Substitutions in a nanobody against cytokinin riboside 5'-monophosphate phosphoribohydrolase

Our target is cytokinin riboside 5'-monophosphate phosphoribohydrolase from Rhodospirillales.

Target sequence: MSPVKSLCVFCGASTPKDPRFVEAAARFGRLLAAERIELVYGGGALGLMGTIARACRDNGGRVVGIIPTFLTKLEAKLEDIAETIEVETMHQRKRLMFERSEAFVVLPGGMGTLDETVEMTTWAQLQLHTKPIVLVDYLDYWQPFLALVDHVIATGFARPATRDIYTVVPDVAAVLPALAGLTIDHSPTPMPVAE

Starting nanobody, numbered sequentially rather than by an antibody scheme: EVQLVESGGGLVQAGGSLRLFCAASGFTVSDHNMAWLRQAPGKRREWVAYIFSKGATAYADSVRDRFTISRDNAKNTVSLQMNSLKPEDTAIYFCAANPGGNRYLISSESYADHWGQGTQVTVSS

Modelled complex:
Amino acid sequence: MSPVKSLCVFCGASTPKDPRFVEAAARFGRLLAAERIELVYGGGALGLMGTIARACRDNGGRVVGIIPTFLTKLEAKLEDIAETIEVETMHQRKRLMFERSEAFVVLPGGMGTLDETVEMTTWAQLQLHTKPIVLVDYLDYWQPFLALVDHVIATGFARPATRDIYTVVPDVAAVLPALAGLTIDHSPTPMPVAE
Amino acid sequence: EVQLVESGGGLVQAGGSLRLFCAASGFTVSDHNMAWLRQAPGKRREWVAYIFSKGATAYADSVRDRFTISRDNAKNTVSLQMNSLKPEDTAIYFCAANPGGNRYLISSESYADHWGQGTQVTVSS
Repeated sequence: MSPVKSLCVFCGASTPKDPRFVEAAARFGRLLAAERIELVYGGGALGLMGTIARACRDNGGRVVGIIPTFLTKLEAKLEDIAETIEVETMHQRKRLMFERSEAFVVLPGGMGTLDETVEMTTWAQLQLHTKPIVLVDYLDYWQPFLALVDHVIATGFARPATRDIYTVVPDVAAVLPALAGLTIDHSPTPMPVAE
Repeated sequence: EVQLVESGGGLVQAGGSLRLFCAASGFTVSDHNMAWLRQAPGKRREWVAYIFSKGATAYADSVRDRFTISRDNAKNTVSLQMNSLKPEDTAIYFCAANPGGNRYLISSESYADHWGQGTQVTVSS
């Protein structure tokens, strides 16, 4: 039994030189299709974003892409997926990605991935949501980020409980088993109203 | 005092099988997340298999379908059944443990509260 019906994936729109990153994204896309877990993602066809979405779609999985109109050319909107939702702003994109998903999975990525991750972290810290945030620390990619989080805690700008916001796994194969050990609220959750 | 003691390593021909054991004392294995990791000469320690306190398992892609992690709560042990062994499986194998509430899964250099001293597995071609 899959621990969730839908996952939002944050990941890079670039293709790094090391092919293992692309291979890991493809493996996760196939896994989501095999487990019949809906992939919610940023809607683009480039980099790891495109890789995971194509792998999921091409193996019979359901894919929902959420992309701002102004990024459809830059990220090369992916065609022939179950649902494409065009929005006007990045805020609307993140809102829908949150609302359509029971958990977040963070693959390697760039500054946009960091932005998405930190926003969900802040919402969890403020107790505005309880959805799991799984960092896939593939090839130690997220170790510098986790060191920064530890530094923030050690300096006194965040409580030690901040570490507990994340679940950290070494590879995509461990994501679903790790989620199965967590309590997940399956009820629809509207995006928190942050003012 | 917490201890993890690995056993069952040895020399085996490619295609063969081997079963590793990790005996735990000072804690109950079913209350912990338990892992097998390995370190080949000149390489970083890498995860191999994981068994969560609630019983779910995960495997590195390089060993999936060939290795099986399991635990025996009565003997307070974790084992790793290794089939279809290849020369690239040659490494020192380590047992590692974290409390079951720890959401940071054991990786190459991080997050284990307890490590064993390791057992050598050598796969000849």

Nothing here comes from a measurement; every structure and every effect on binding is a prediction.

We begin with Arg103Leu/Ser108Ala, both in the nanobody's CDR3, and the result is a large predicted loss. In the starting design, Arg103 hydrogen-bonds to target Thr167 and the backbone of Asp164, rests against Thr167 and Leu182, and pairs its own backbone with that of Val168. Binder Ser108 has no consistent partner. The variant cannot be placed reliably on the target. Leucine's inability to make side-chain hydrogen bonds is a plausible cause, although two things change at once. The starting sequence remains our working design.

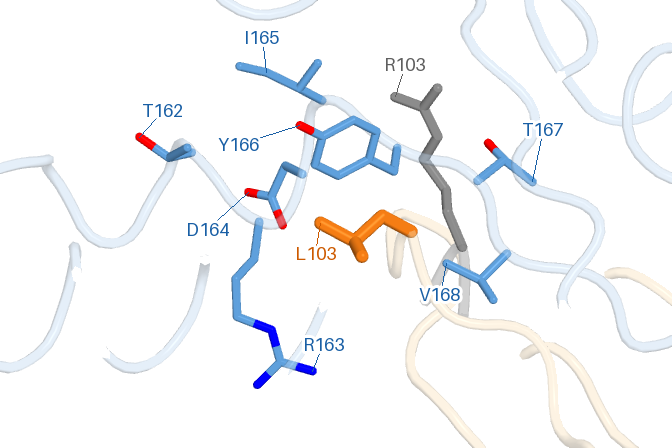
Arg103Leu near target Asp164, Thr167 and Val168, with the old side chain in gray, the new one in orange and target residues in blue. Throughout, dashed lines are the polar contacts of just the one model drawn; the text follows the consensus of the predictions, so the two can differ.

Next comes Tyr104Glu/Ser110Gly, also in CDR3, which is a much poorer predicted binder. Tyr104 lies against target Leu146, Arg163, Tyr166 and Val168, and hydrogen-bonds to the Arg163 backbone. Glutamate keeps Val168 and forms a salt bridge with Arg163, but gives up the rest, while glycine removes a marginal contact with target Gln143. New contacts elsewhere do not rescue the variant. It seems that a charge pair is a poor exchange for an aromatic ring on this largely nonpolar patch.

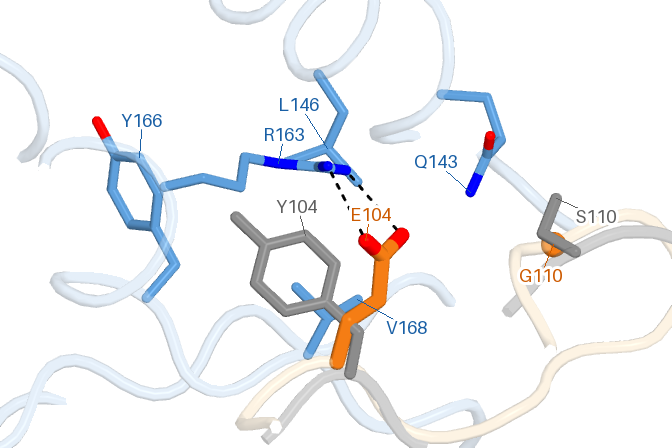
Tyr104Glu/Ser110Gly with target Gln143, Leu146, Arg163, Tyr166 and Val168.

With Ala58Val/Arg103Lys, predicted binding is improved. In CDR2, valine keeps alanine's contacts with target Ala174 and Pro177 and also reaches Ala173 on the same helix. Lysine at 103 loses the hydrogen bond to target Thr167, but preserves the packing and the bonds to the Asp164 and Val168 backbones. Elsewhere, binder Ser110 gains a hydrogen bond to target Gln143, while binder Lys54 loses its bond to Gly181 and binder Ala56 leaves Pro177. We cannot credit either substitution alone, and both enter the working design.

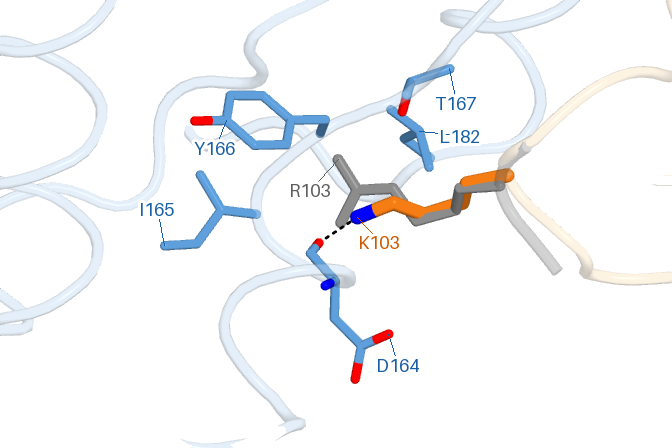
Arg103Lys with target Asp164, Thr167 and Leu182.

Now take Leu105Met in CDR3, which is predicted to be beneficial. Leucine pairs its backbone with target Val168 and sets its side chain against Val169 and Pro170. Methionine does all of this and extends to Ala174, so a longer, flexible, nonpolar chain probably fits better between the target's strand and helix. Binder Lys54 also regains its bond to target Gly181 and binder Ser107 meets Pro170, though binder Ser110 loses its bond to Gln143. We carry Met105 forward.

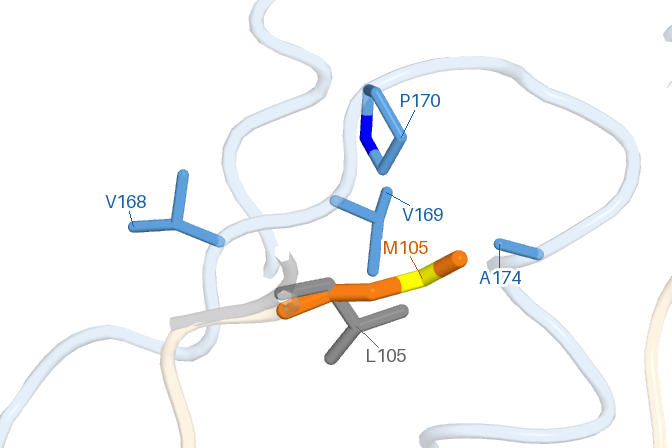
Leu105Met with target Val168, Val169, Pro170 and Ala174.

In CDR2, Val58Phe/Tyr59Ile is predicted to be strongly deleterious. Val58 sits against target Ala173, Ala174 and Pro177, whereas binder Tyr59 makes no lasting contact. No dependable model of the complex emerges. Phenylalanine may be too bulky so close to the helix, or replacing Tyr59 may disturb the nanobody itself.

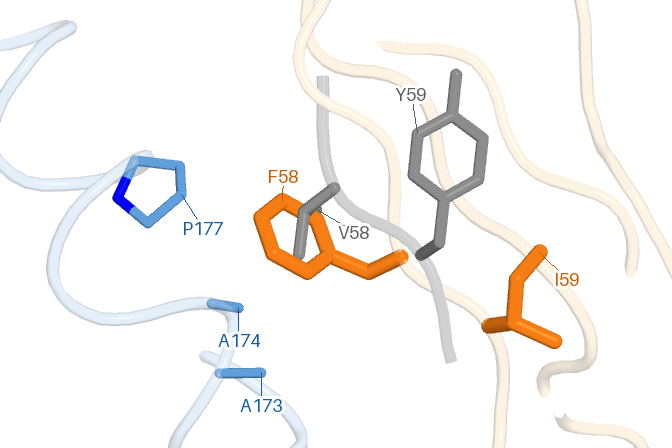
Val58Phe/Tyr59Ile with target Ala173, Ala174 and Pro177.

The variant Val58Ala/Met105Val is a poorer predicted binder than the working design. Both side chains shrink: position 58 no longer reaches target Ala173, and position 105 no longer reaches Ala174, although its backbone pairing survives. Binder Tyr104 also slips off target Tyr166. Thinner nonpolar packing is a reasonable explanation, but we cannot divide the cost between the two sites.

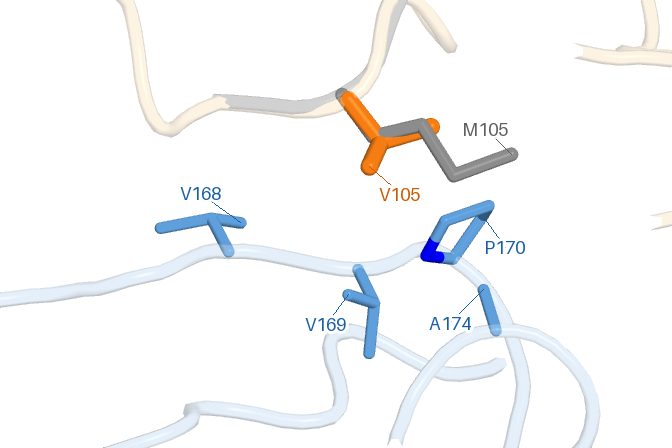
Met105Val with target Val168, Val169, Pro170 and Ala174.

For Lys103Ser/Tyr104Glu, predicted binding is sharply reduced. These neighbours normally cover much of the target from Arg163 to Val168, along with Leu146 and Leu182, and with both replaced the nanobody's placement becomes uncertain. Serine presumably lacks the reach of lysine, and glutamate lacks the broad face of tyrosine.

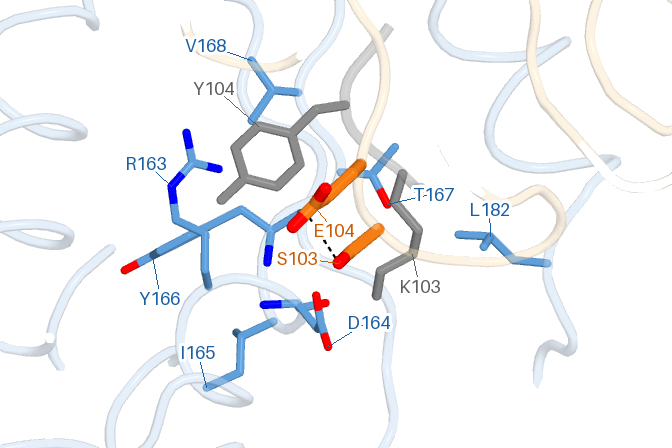
Lys103Ser/Tyr104Glu with target Arg163 through Val168, and Leu182.

Thr57Ser/Tyr104Arg gives a predicted loss. Thr57, in CDR2, only grazes target Pro177, and serine has no stable contact. Arginine at 104 still lies against target Arg163 and Val168 and finds a salt bridge with Asp150. However, it abandons Leu146, Tyr166 and the backbone hydrogen bond, and puts a positive charge beside that of Arg163. Binder Lys103 also trades target Leu182 for Tyr166. Again, a salt bridge appears not to repay what tyrosine provides.

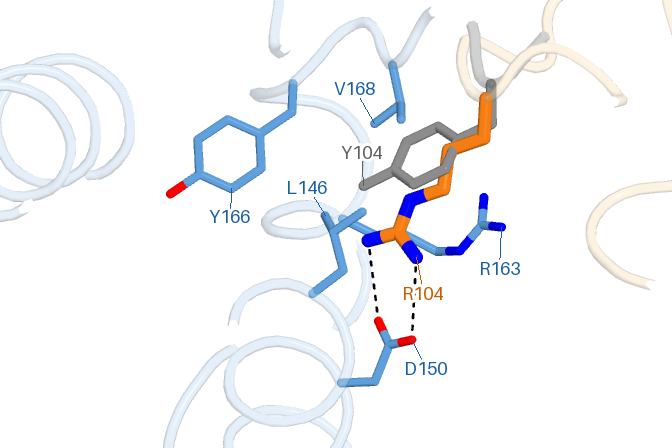
Tyr104Arg with target Leu146, Asp150, Arg163, Tyr166 and Val168.

Consider Lys103Ile on its own: it is a far poorer predicted binder. Lysine hydrogen-bonds to the backbone of target Asp164 and runs alongside Asp164, Thr167 and Leu182. With isoleucine, there is no trustworthy bound arrangement to inspect. This time the effect belongs to position 103 alone, and it suggests a need for the long chain and positive, hydrogen-bonding tip that lysine and arginine share.

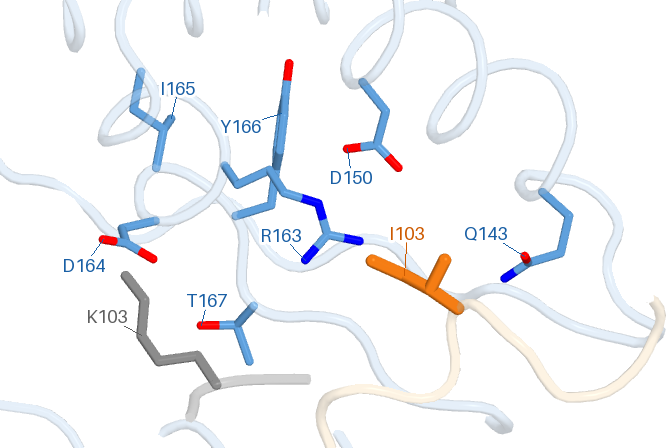
Lys103Ile laid onto the working design's pose, near target Arg163, Asp164, Tyr166 and Thr167.

One residue along, Tyr104Val brings a large predicted loss. Of tyrosine's target partners, valine retains only Val168, letting go of Leu146, Arg163 and Tyr166. Binder Lys103 also loses packing against target Asp164 and Leu182 while picking up Tyr166. Being hydrophobic is apparently insufficient here, and the ring's size and its hydroxyl may both matter.

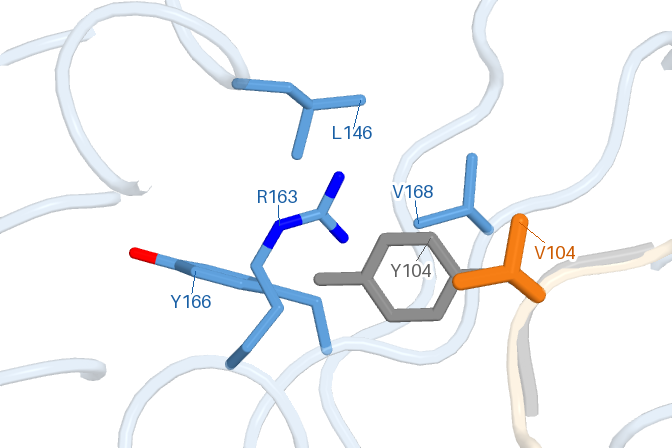
Tyr104Val with target Leu146, Arg163, Tyr166 and Val168.

With Val58Glu/Ser107Val, predicted binding is greatly reduced. Val58 faces the nonpolar target residues Ala173, Ala174 and Pro177, and Ser107 in CDR3 touches target Pro170. The variant's position on the target is unresolved. Burying a negative charge against that helix would probably be costly, but the valine at 107 may contribute too.

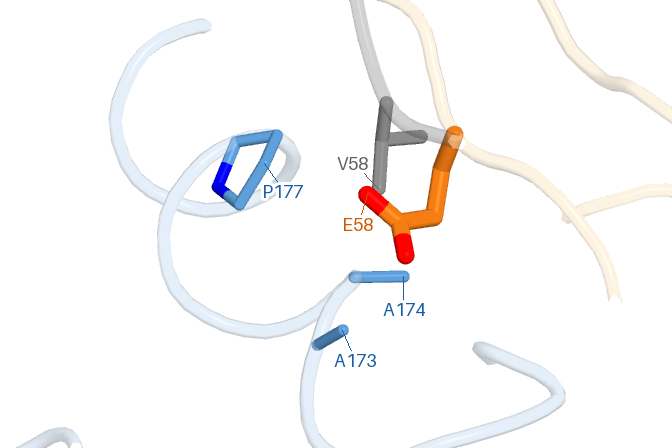
Val58Glu with target Ala173, Ala174 and Pro177.

The CDR3 pair Asn102Ser/Met105Ile is predicted to be highly deleterious. Position 102 has no regular target partner before or after. Isoleucine at 105 keeps only target Val169, losing Pro170, Ala174 and the backbone pairing with Val168. Binder Tyr104 and Lys54 shed contacts as well, though binder Trp47 and Tyr50 gain some. Like valine, isoleucine branches next to the backbone, a shape that may sit badly against this strand.

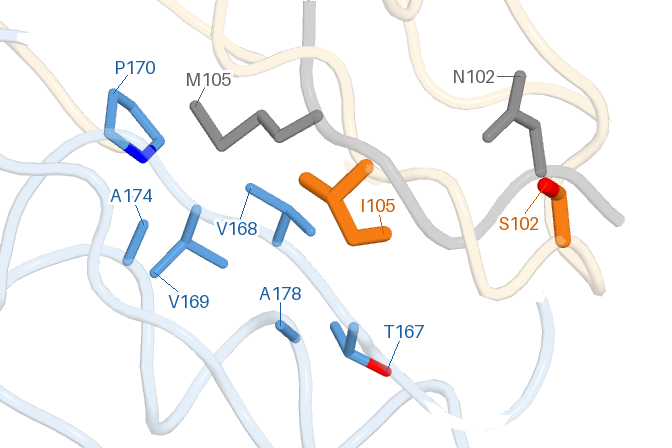
Asn102Ser/Met105Ile with target Val168, Val169, Pro170 and Ala174.

Thr57Leu/Ser107Val is a much poorer predicted binder. Position 57 still just brushes target Pro177, position 107 still meets Pro170, and the only contact lost is between binder Val58 and target Ala173. The contacts do not explain an effect this large.

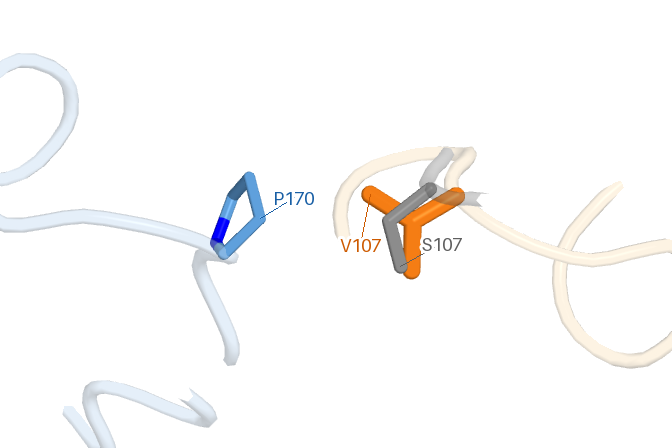
Ser107Val with target Pro170.

Turning to Val58Ala/Ser108Lys, we find a predicted gain. Where Ser108 has no settled contact, lysine forms a salt bridge with target Asp140 and lies against Gln143. Alanine at 58 gives up target Ala173 but keeps Ala174 and Pro177, and target Tyr166 passes from binder Tyr104 to Lys103. The new charge pair is an attractive explanation, although no variant tests it alone. Both substitutions enter the working design, returning position 58 to its starting residue.

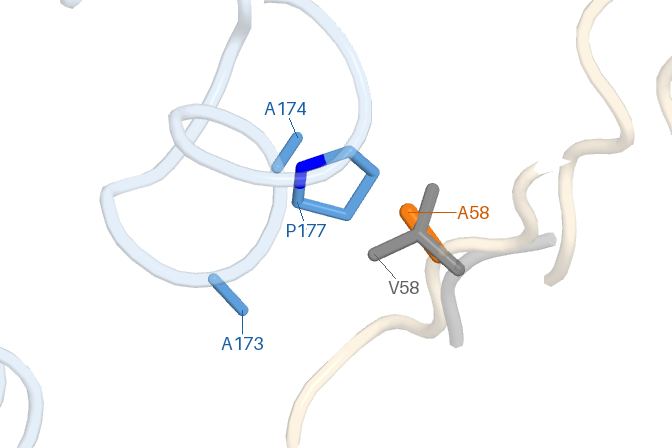
Val58Ala with target Ala173, Ala174 and Pro177.

Further along CDR3, Tyr111Leu reduces predicted binding. Tyrosine hydrogen-bonds to target Gln143, while leucine, with no polar group on its side chain, makes no persistent contact. Binder Lys108 also comes away from Gln143, and binder Lys54 and Lys103 lose some of their contacts. The tyrosine may both supply a hydrogen bond and help hold the loop in place.

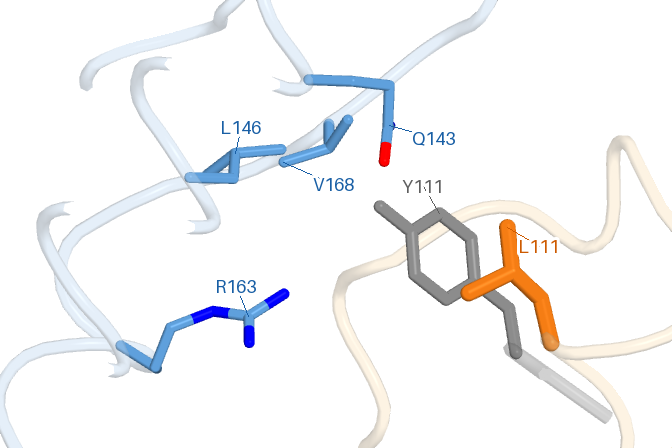
Tyr111Leu with target Gln143, Leu146, Arg163 and Val168.

Back in CDR2, Lys54Thr is predicted to be neutral. Threonine still touches target Gly181 but lacks lysine's hydrogen bond to its backbone, and binder Tyr104 loses a hydrogen bond to target Arg163. Those bonds seem to contribute little in this setting. The working design keeps Lys54.

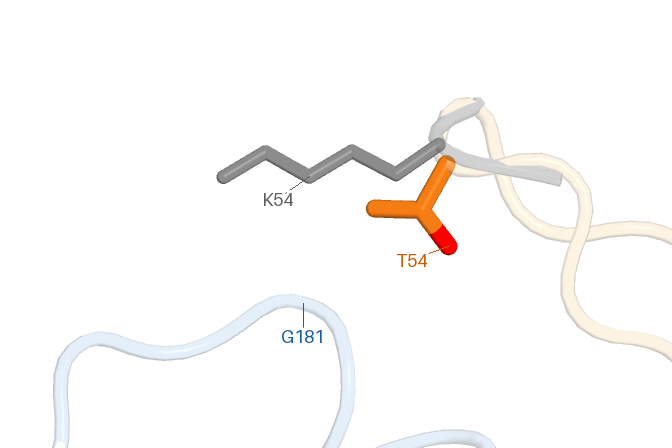
Lys54Thr with target Gly181.

For Tyr104Glu/Lys108Phe, the predicted loss is large. The pair removes the ring that lies on target Leu146, Arg163 and Val168, together with the charge that pairs with Asp140, and the variant finds no convincing position on the target. This agrees with the other replacements of Tyr104, though we cannot separate the share of Phe108.

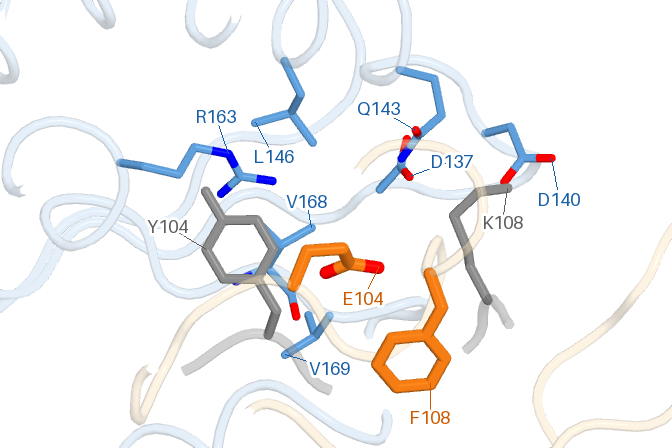
Tyr104Glu/Lys108Phe with target Asp140, Gln143, Leu146, Arg163 and Val168.

The best design of the series therefore carries Arg103Lys/Leu105Met/Ser108Lys. It is a far better predicted binder than the start, and its interface is modelled with confidence.

Final sequence: EVQLVESGGGLVQAGGSLRLFCAASGFTVSDHNMAWLRQAPGKRREWVAYIFSKGATAYADSVRDRFTISRDNAKNTVSLQMNSLKPEDTAIYFCAANPGGNKYMISKESYADHWGQGTQVTVSS

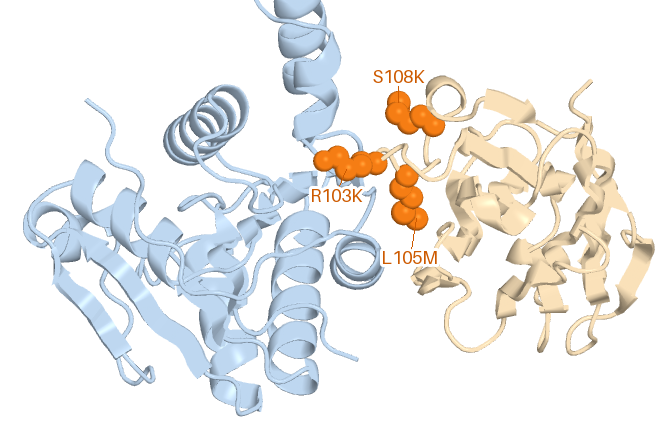
The whole final complex, with the target in pale blue, the binder in pale orange and the side chains that differ from the start as orange spheres.

So what does this target want from a binder? The predictions favor a CDR3 whose positions 103 and 105 pair their backbones with target Val168. They favor a long, positive hydrogen-bond donor at 103, tyrosine at 104 to cover target Leu146, Arg163 and Val168, and flexible, nonpolar methionine at 105 to reach Ala174. Beside this core, they favor tyrosine at 111 facing target Gln143 and, less certainly, lysine at 108 facing Asp140.

Against the target helix, the predictions favor a small nonpolar residue at binder position 58, either alanine or valine, with binder Phe52 resting nearby on Pro177 and Ala178. Position 54 accepts lysine or threonine. The framework adds modelled contacts from Arg44 to target Asp140, Trp47 to Pro170 and Asp61 to Arg27, though these residues, like Phe52, are untested.

The clearest things to avoid are a branched hydrophobic residue at 103, a smaller or charged residue at 104, and leucine at 111. On the weaker evidence of paired substitutions, the predictions also disfavor bulk or negative charge at 58, valine or isoleucine at 105, and valine at 107. A new salt bridge accompanies a predicted gain when it comes from a previously unused position, and a predicted loss when it replaces the aromatic packing of Tyr104.